The starting design is an 88-residue helical minibinder set against a chitin-binding type-2 domain-containing protein from crabs (Eubrachyura).

Target sequence: MKWSLVLAAVFLMAAPSIQDPVQCASEISSQCPPPGYEGDPVYFAVPEHCSMYCECSNGVAWQFSCPPGTLYDALSKECKFEYDVDCGARPNP

Starting binder sequence: QRYRREGRRYMREVLREIRERPLSGEELEEIRRYLERYFGEEAARHLMSKLEMVAAARDPEARENLEEMLMNSFAYHYYLYMRRRLRR

Co-folded model of the target and the binder:
């Protein structure tokens, strides 16, 4: 009986976030390849957050976060440890 | 290119299964471990973030767009994996 309550609490606490996906700014989305593009993934920096980046799909850019402790490196198009990334004008709040 | 199409097809079938029923936390973890085994931890993390965004999308048009993103991302990693195996 106690195990049932514990398991329920663990599952509820472990449930993923129920936040809707966030699109990047429309001017970033307008830079995405058009629908039907089959090349390599296309990424952009998020001007307001060094820890985030955009990835294109069908003309829409979607916002993602780098893992904790890392920032998006616009030169390499990868998330890297913070001291390896020059954010430039992008805030790192 | 042949492998990219094959990879897209595999993920499309997975997405059809997800549309029929929500995946449990255990099922999501099993998928993550499978992706990690074949593509590595970083690729698995990227793919799982996209899968979770698909599952969270309430707008059908957004969900469809994110499903396309996931299929293309999986196809890219599948292509890299197959290229590496066949070159050796």

Every complex described here is a computed model, and every outcome is a prediction drawn from such models, not a measurement.

The binder meets the target mainly through helices 3 and 4. Its Met53, Leu66 and Met69 together cover a nonpolar patch formed by target Pro21, Trp62 and Phe64, while its Asn65 hydrogen-bonds to target Ser57 and Trp62. Around them, binder Arg4, Lys50 and Arg58 form salt bridges with target Asp40, Glu55 and Asp20, respectively. This design is the first baseline. Each candidate makes one substitution in the current baseline and is compared with it.

The first candidate is N65D, in helix 4, where asparagine hydrogen-bonds to target Trp62 and to both the backbone and side chain of target Ser57. It is predicted to bind far worse, and no reliable pose emerges. Aspartate has nearly the same shape, so the likely cause is the loss of the amide's hydrogen-bond donor or the addition of negative charge near an acidic target.

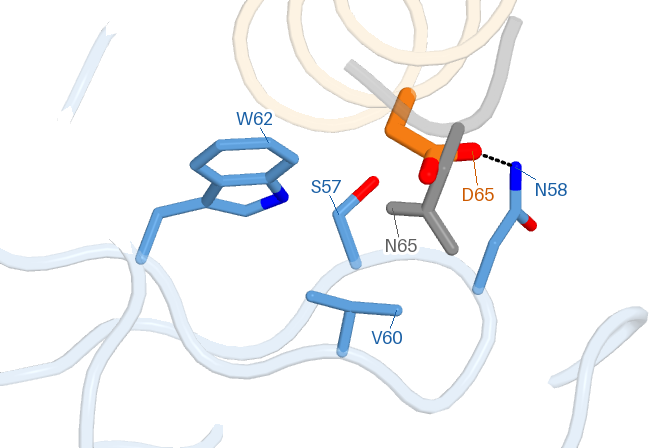
N65D with target Ser57, Asn58, Val60 and Trp62, showing the old side chain in gray, the new one in orange and target residues in blue. In every panel, a dashed line is a polar contact in that particular model; a bond that most other predictions lack is treated as absent in the text.

D59S changes a residue in the loop between helices 3 and 4 that has no consistent contact with the target. Predicted affinity is much higher. The pose shifts, and Ser59 hydrogen-bonds to target Asp20 through both backbone and side chain. Binder Arg58 trades its salt bridge with Asp20 for a backbone hydrogen bond, binder Ala62 settles against the same residue, and binder Ala57 eases away from target Pro21. A neutral hydroxyl probably lets the loop approach a carboxylate that aspartate would repel. This candidate becomes the baseline.

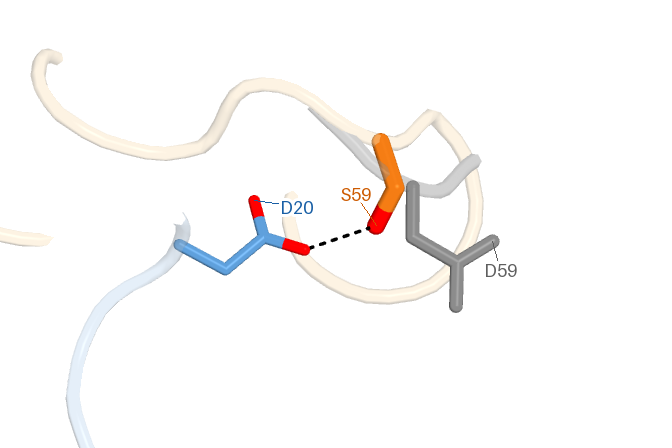
D59S beside target Asp20.

In helix 3, A56S replaces an alanine that grazes target Ser17, Gln19 and Pro21. The candidate is predicted to bind worse. In a shifted pose, serine still brushes Gln19 and Pro21 but gains no hydrogen bond to the target, which suggests that its added polarity goes unrewarded.

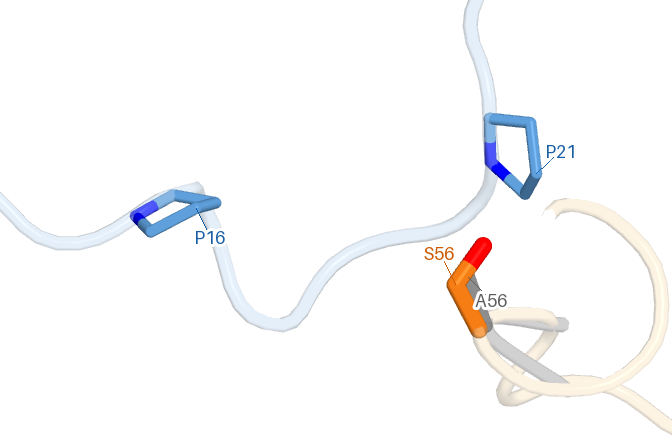
A56S with target Pro16 and Pro21.

L66M alters the helix 4 leucine that rests against target Pro21 and Trp62. Predicted affinity is far lower, and the binder cannot be placed with confidence. Both side chains are nonpolar, so the branched shape of leucine may matter as much as its hydrophobicity.

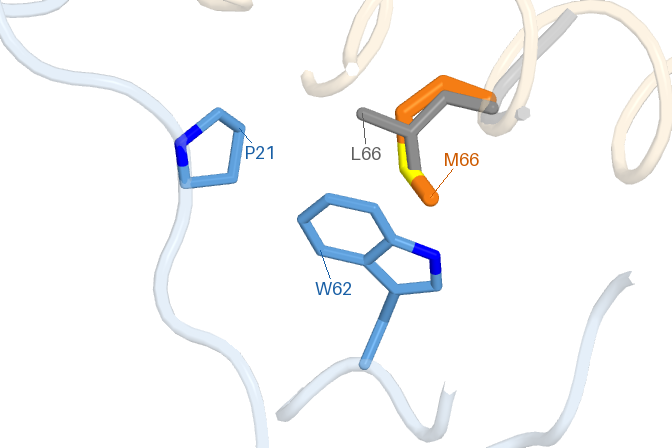
L66M laid onto the baseline pose, with target Pro21 and Trp62.

S59A removes the hydroxyl from the loop serine that hydrogen-bonds to target Asp20. This candidate is predicted to bind worse. Alanine keeps no lasting target contact, even through its backbone, and binder Ala62 leaves Asp20 as binder Ala57 returns to target Pro21. Serine thus appears to offer more than the absence of charge, with its hydroxyl holding the loop in place.

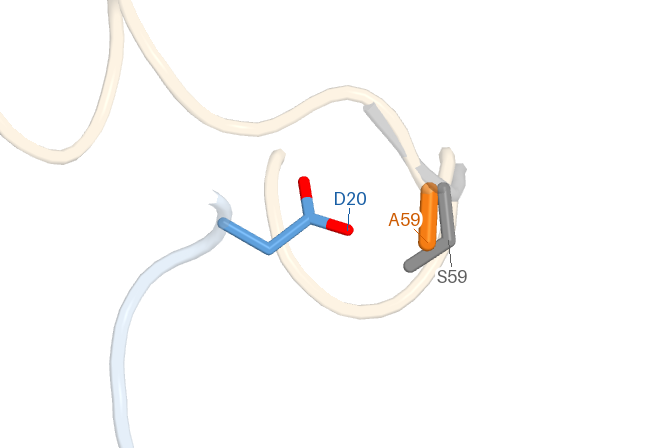
S59A beside target Asp20.

A56Y puts an aromatic ring where alanine lightly touches target Ser17, Gln19 and Pro21. Predicted affinity is much lower. There is no dependable pose to inspect, but tyrosine is plausibly too large for the space between helix 3 and this target loop.

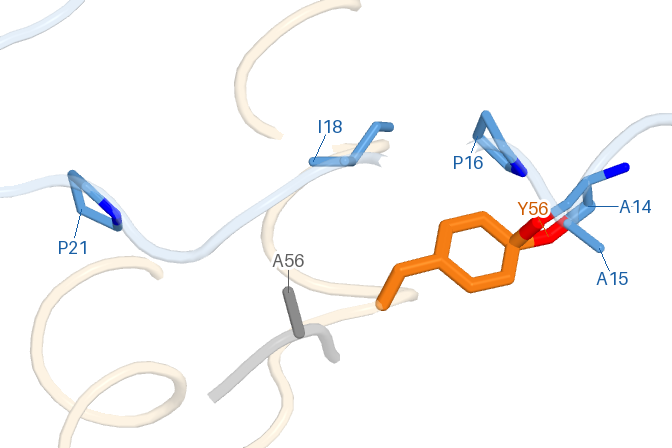
A56Y with target Ala14, Ala15, Pro16, Ile18 and Pro21.

One position along, A57V enlarges a loop alanine in glancing contact with target Asp20 and Pro21. The candidate is predicted to bind far worse, and its placement is uncertain. Valine branches close to the backbone and may crowd the target or distort the loop that presents binder Ser59.

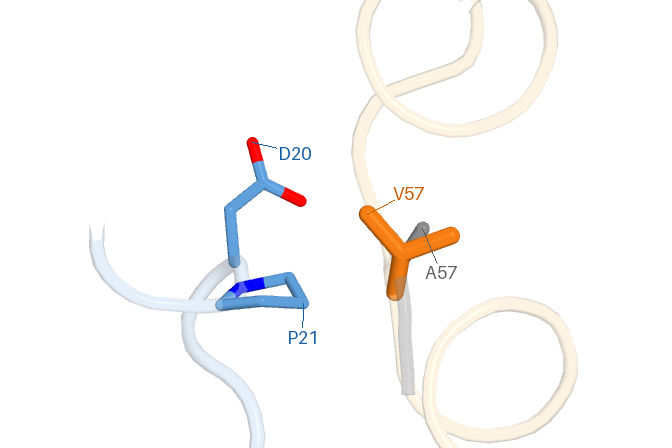
A57V laid onto the baseline pose, with target Asp20 and Pro21.

L66Q places an amide where leucine meets target Pro21 and Trp62. Predicted affinity is far lower, with no well-defined complex. Burying a polar group against these rings is probably costly, and glutamine, like methionine, lacks leucine's compact shape.

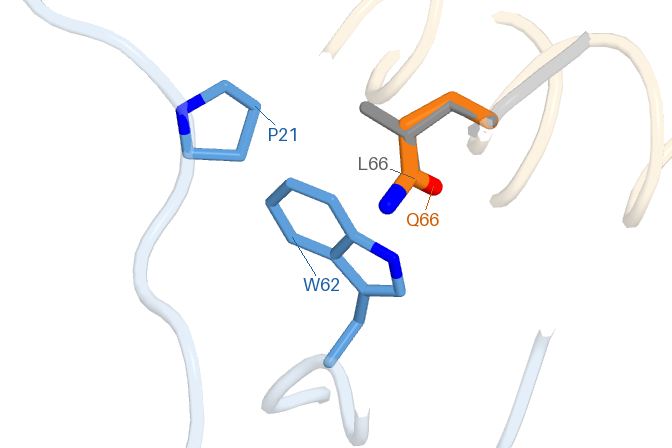
L66Q laid onto the baseline pose, with target Pro21 and Trp62.

N65W replaces the asparagine that hydrogen-bonds to target Ser57 and Trp62 and, in this baseline, also lies against target Val60. It is predicted to bind much worse, and the model yields no trustworthy arrangement. A bulky indole presumably cannot reproduce the hydrogen bonds of a small amide in the same space.

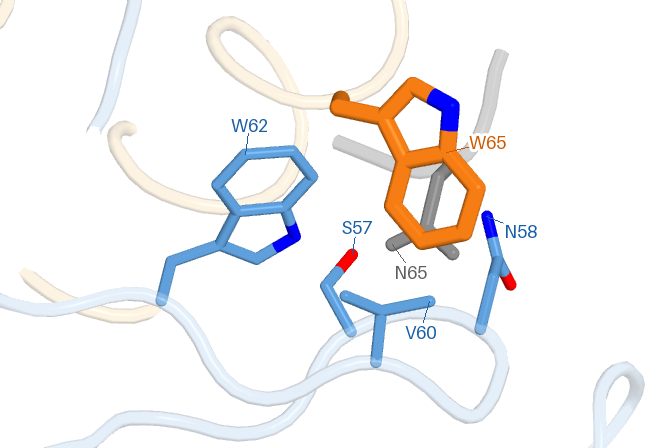
N65W with target Ser57, Asn58, Val60 and Trp62.

M53F changes the helix 3 methionine that spans target Pro21, Trp62 and Phe64. Predicted affinity is far lower. Phenylalanine keeps Pro21 and Phe64 but loses Trp62, the pose shifts, and binder Arg4 loses a hydrogen bond to the backbone of target Glu38. A flexible chain seems to follow this uneven surface better than a rigid ring.

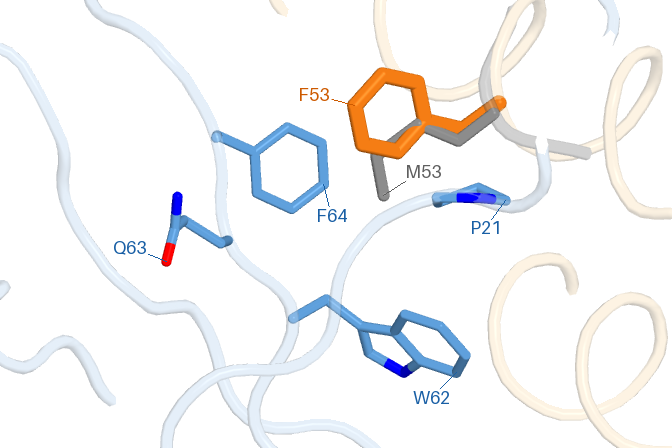
M53F with target Pro21, Trp62, Gln63 and Phe64.

N65Q adds a methylene to the side chain that engages target Ser57, Val60 and Trp62. The candidate is predicted to bind worse. Glutamine still leans on Trp62, but the position's hydrogen bonds disappear. In the shifted pose, binder Arg4 gains packing with target Glu38, and binder His46 with target Tyr43 and Tyr53, while binder Ala62 parts from target Asp20. Taken with N65D and N65W, this implies that the site needs an amide at just the reach of asparagine.

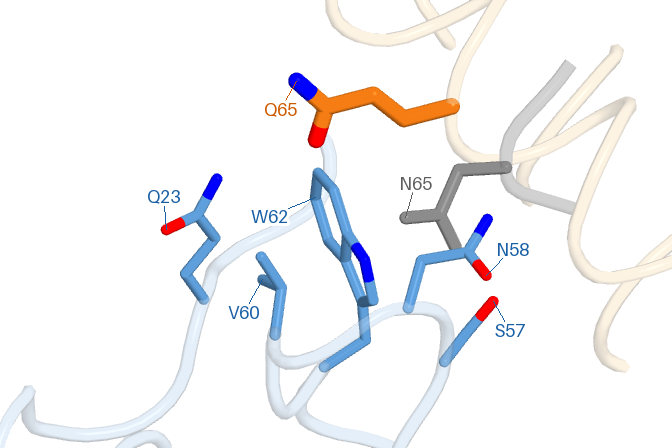
N65Q with target Gln23, Ser57, Asn58, Val60 and Trp62.

A56G removes the methyl group from the alanine that skims target Ser17, Gln19 and Pro21. Predicted affinity is lower. Glycine stays in faint contact with Gln19 and Pro21, and a shift in pose brings binder Arg58 against Gln19. These contacts do not explain the loss, though glycine may loosen the helix. Being small, nonpolar and helix-favoring could be why alanine outranks serine, tyrosine and glycine.

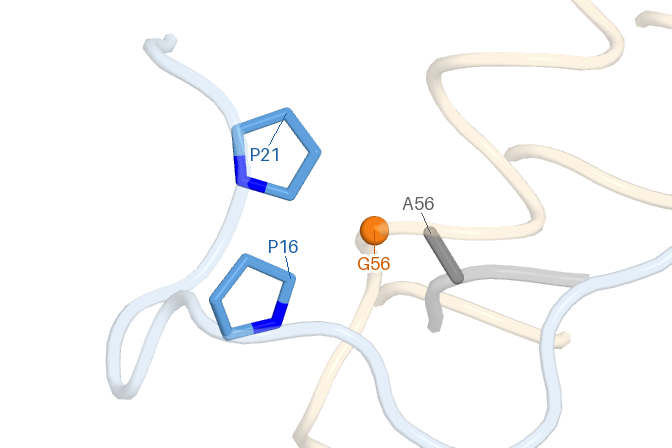
A56G with target Pro16 and Pro21.

E52L exchanges a helix 3 glutamate, which makes no persistent target contact, for leucine. It is predicted to bind far worse and has no settled pose. The contacts offer no explanation. One possibility is that glutamate supports the binder's own structure.

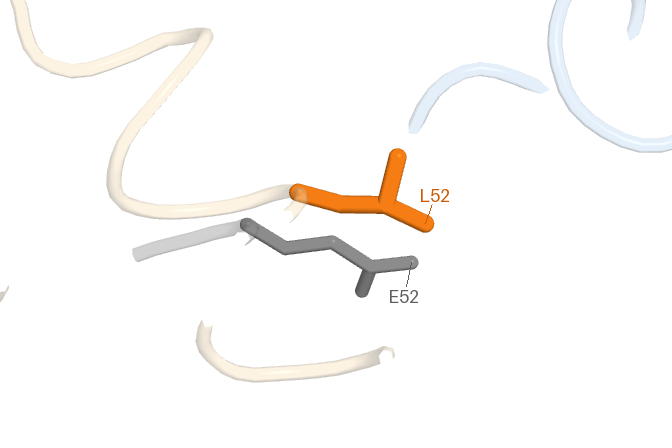
E52L, with no target residue near enough to draw.

A62R puts a long, positive side chain in helix 4, where alanine sits against target Asp20 and Trp62. Predicted affinity is much lower, and no convincing pose is found. Although arginine could in principle pair with Asp20, the close approach here probably leaves it no room.

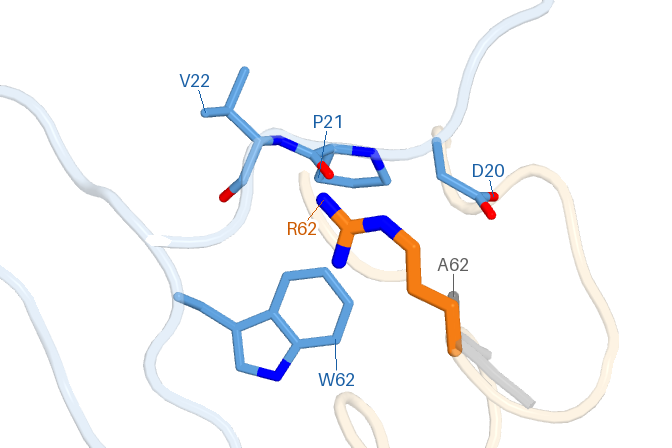
A62R laid onto the baseline pose, with target Asp20, Pro21, Val22 and Trp62.

A57F adds a phenyl ring to the loop alanine that just reaches target Asp20 and Pro21. This candidate is predicted to bind far worse, with its position on the target unresolved. Together with A57V, it suggests that the loop has little tolerance for bulk here.

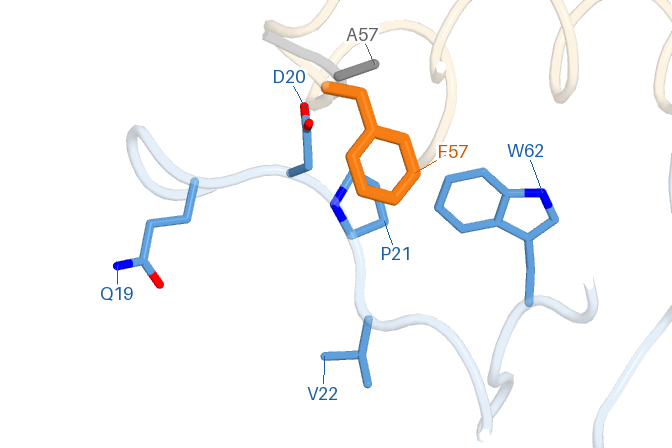
A57F laid onto the baseline pose, with target Gln19, Asp20, Pro21, Val22 and Trp62.

E68N replaces a helix 4 glutamate in marginal contact with target Ser57 and Asn58. Predicted affinity is higher. Asn68 hydrogen-bonds to target Ser57, and as the pose shifts, binder Arg8, His46 and Lys50 gain contacts with target Glu38, Tyr43 and Tyr53, respectively. Binder Arg4 loses its bond to the Glu38 backbone, and binder Ser49 and Met53 lose packing with target Phe64 and Pro21, respectively. The net gain may come from the new hydrogen bonding and from less negative charge facing an acidic target. E68N joins D59S in the baseline.

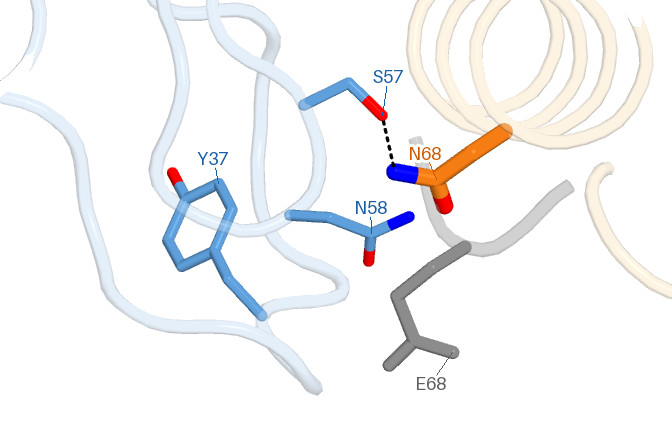
E68N with target Tyr37, Ser57 and Asn58.

H46K changes the helix 3 histidine that lies against target Tyr43 and Tyr53. The candidate is predicted to bind better. Lysine keeps Tyr43 and hydrogen-bonds to the backbone of target Lys77, probably because its long chain can rest on the ring while its amine reaches a carbonyl. The pose shifts so that binder Ser49 regains target Phe64, binder Met53 fits against target Pro21 and Trp62, and binder Glu42 moves away from the like-charged target Glu78. Binder Lys50 gives up its bond to target Tyr53, and binder Ala56 its contact with target Ile18. H46K is kept.

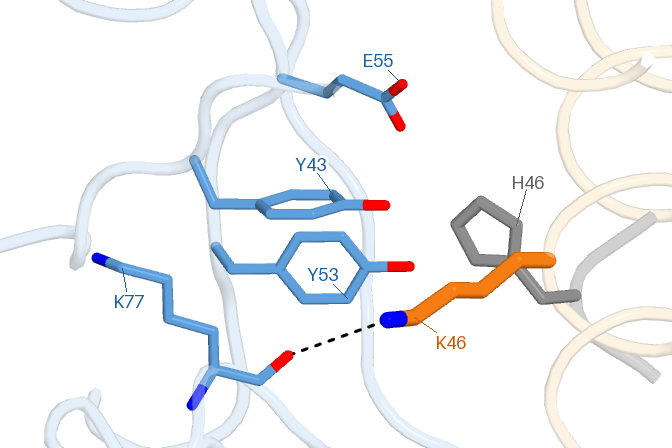
H46K with target Tyr43, Tyr53, Glu55 and Lys77.

The best design in the series carries H46K, D59S and E68N. It is predicted to bind far better than the start, and its interface is modeled with confidence.

Final binder sequence: QRYRREGRRYMREVLREIRERPLSGEELEEIRRYLERYFGEEAARKLMSKLEMVAAARSPEARENLENMLMNSFAYHYYLYMRRRLRR

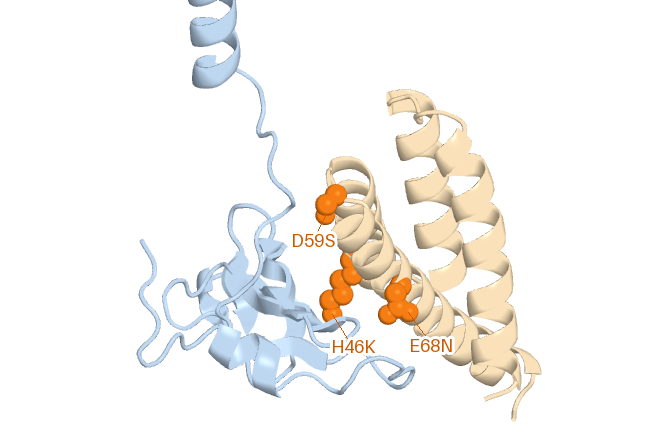
The whole final complex, with the target in pale blue, the binder in pale orange and the side chains changed by H46K, D59S and E68N as orange spheres.

For this target, the predictions favor a closely fitted nonpolar center over target Pro21, Trp62 and Phe64. The binder supplies it with flexible Met53 and branched Leu66, alongside Met69, which is not varied here. Next to that center, they favor short, neutral hydrogen-bonding side chains: binder Asn65 at target Ser57 and Trp62, binder Asn68 at target Ser57 and Asn58, and binder Ser59 at target Asp20. At the rim, binder Lys46 reaches the target backbone, while binder Arg4, Arg8 and Lys50, also unvaried, pair with target Asp40, Glu38 and Glu55.

The predictions disfavor acidic side chains at binder positions 59, 65 and 68, anything tried that is larger than alanine at 56, 57 and 62, and glycine at 56. They also favor glutamate over leucine at binder position 52, despite its lack of a steady contact. Even conservative substitutions such as L66M and N65Q lower predicted affinity, so a side chain at the center of this interface appears to need the matching length and shape as well as the matching chemistry.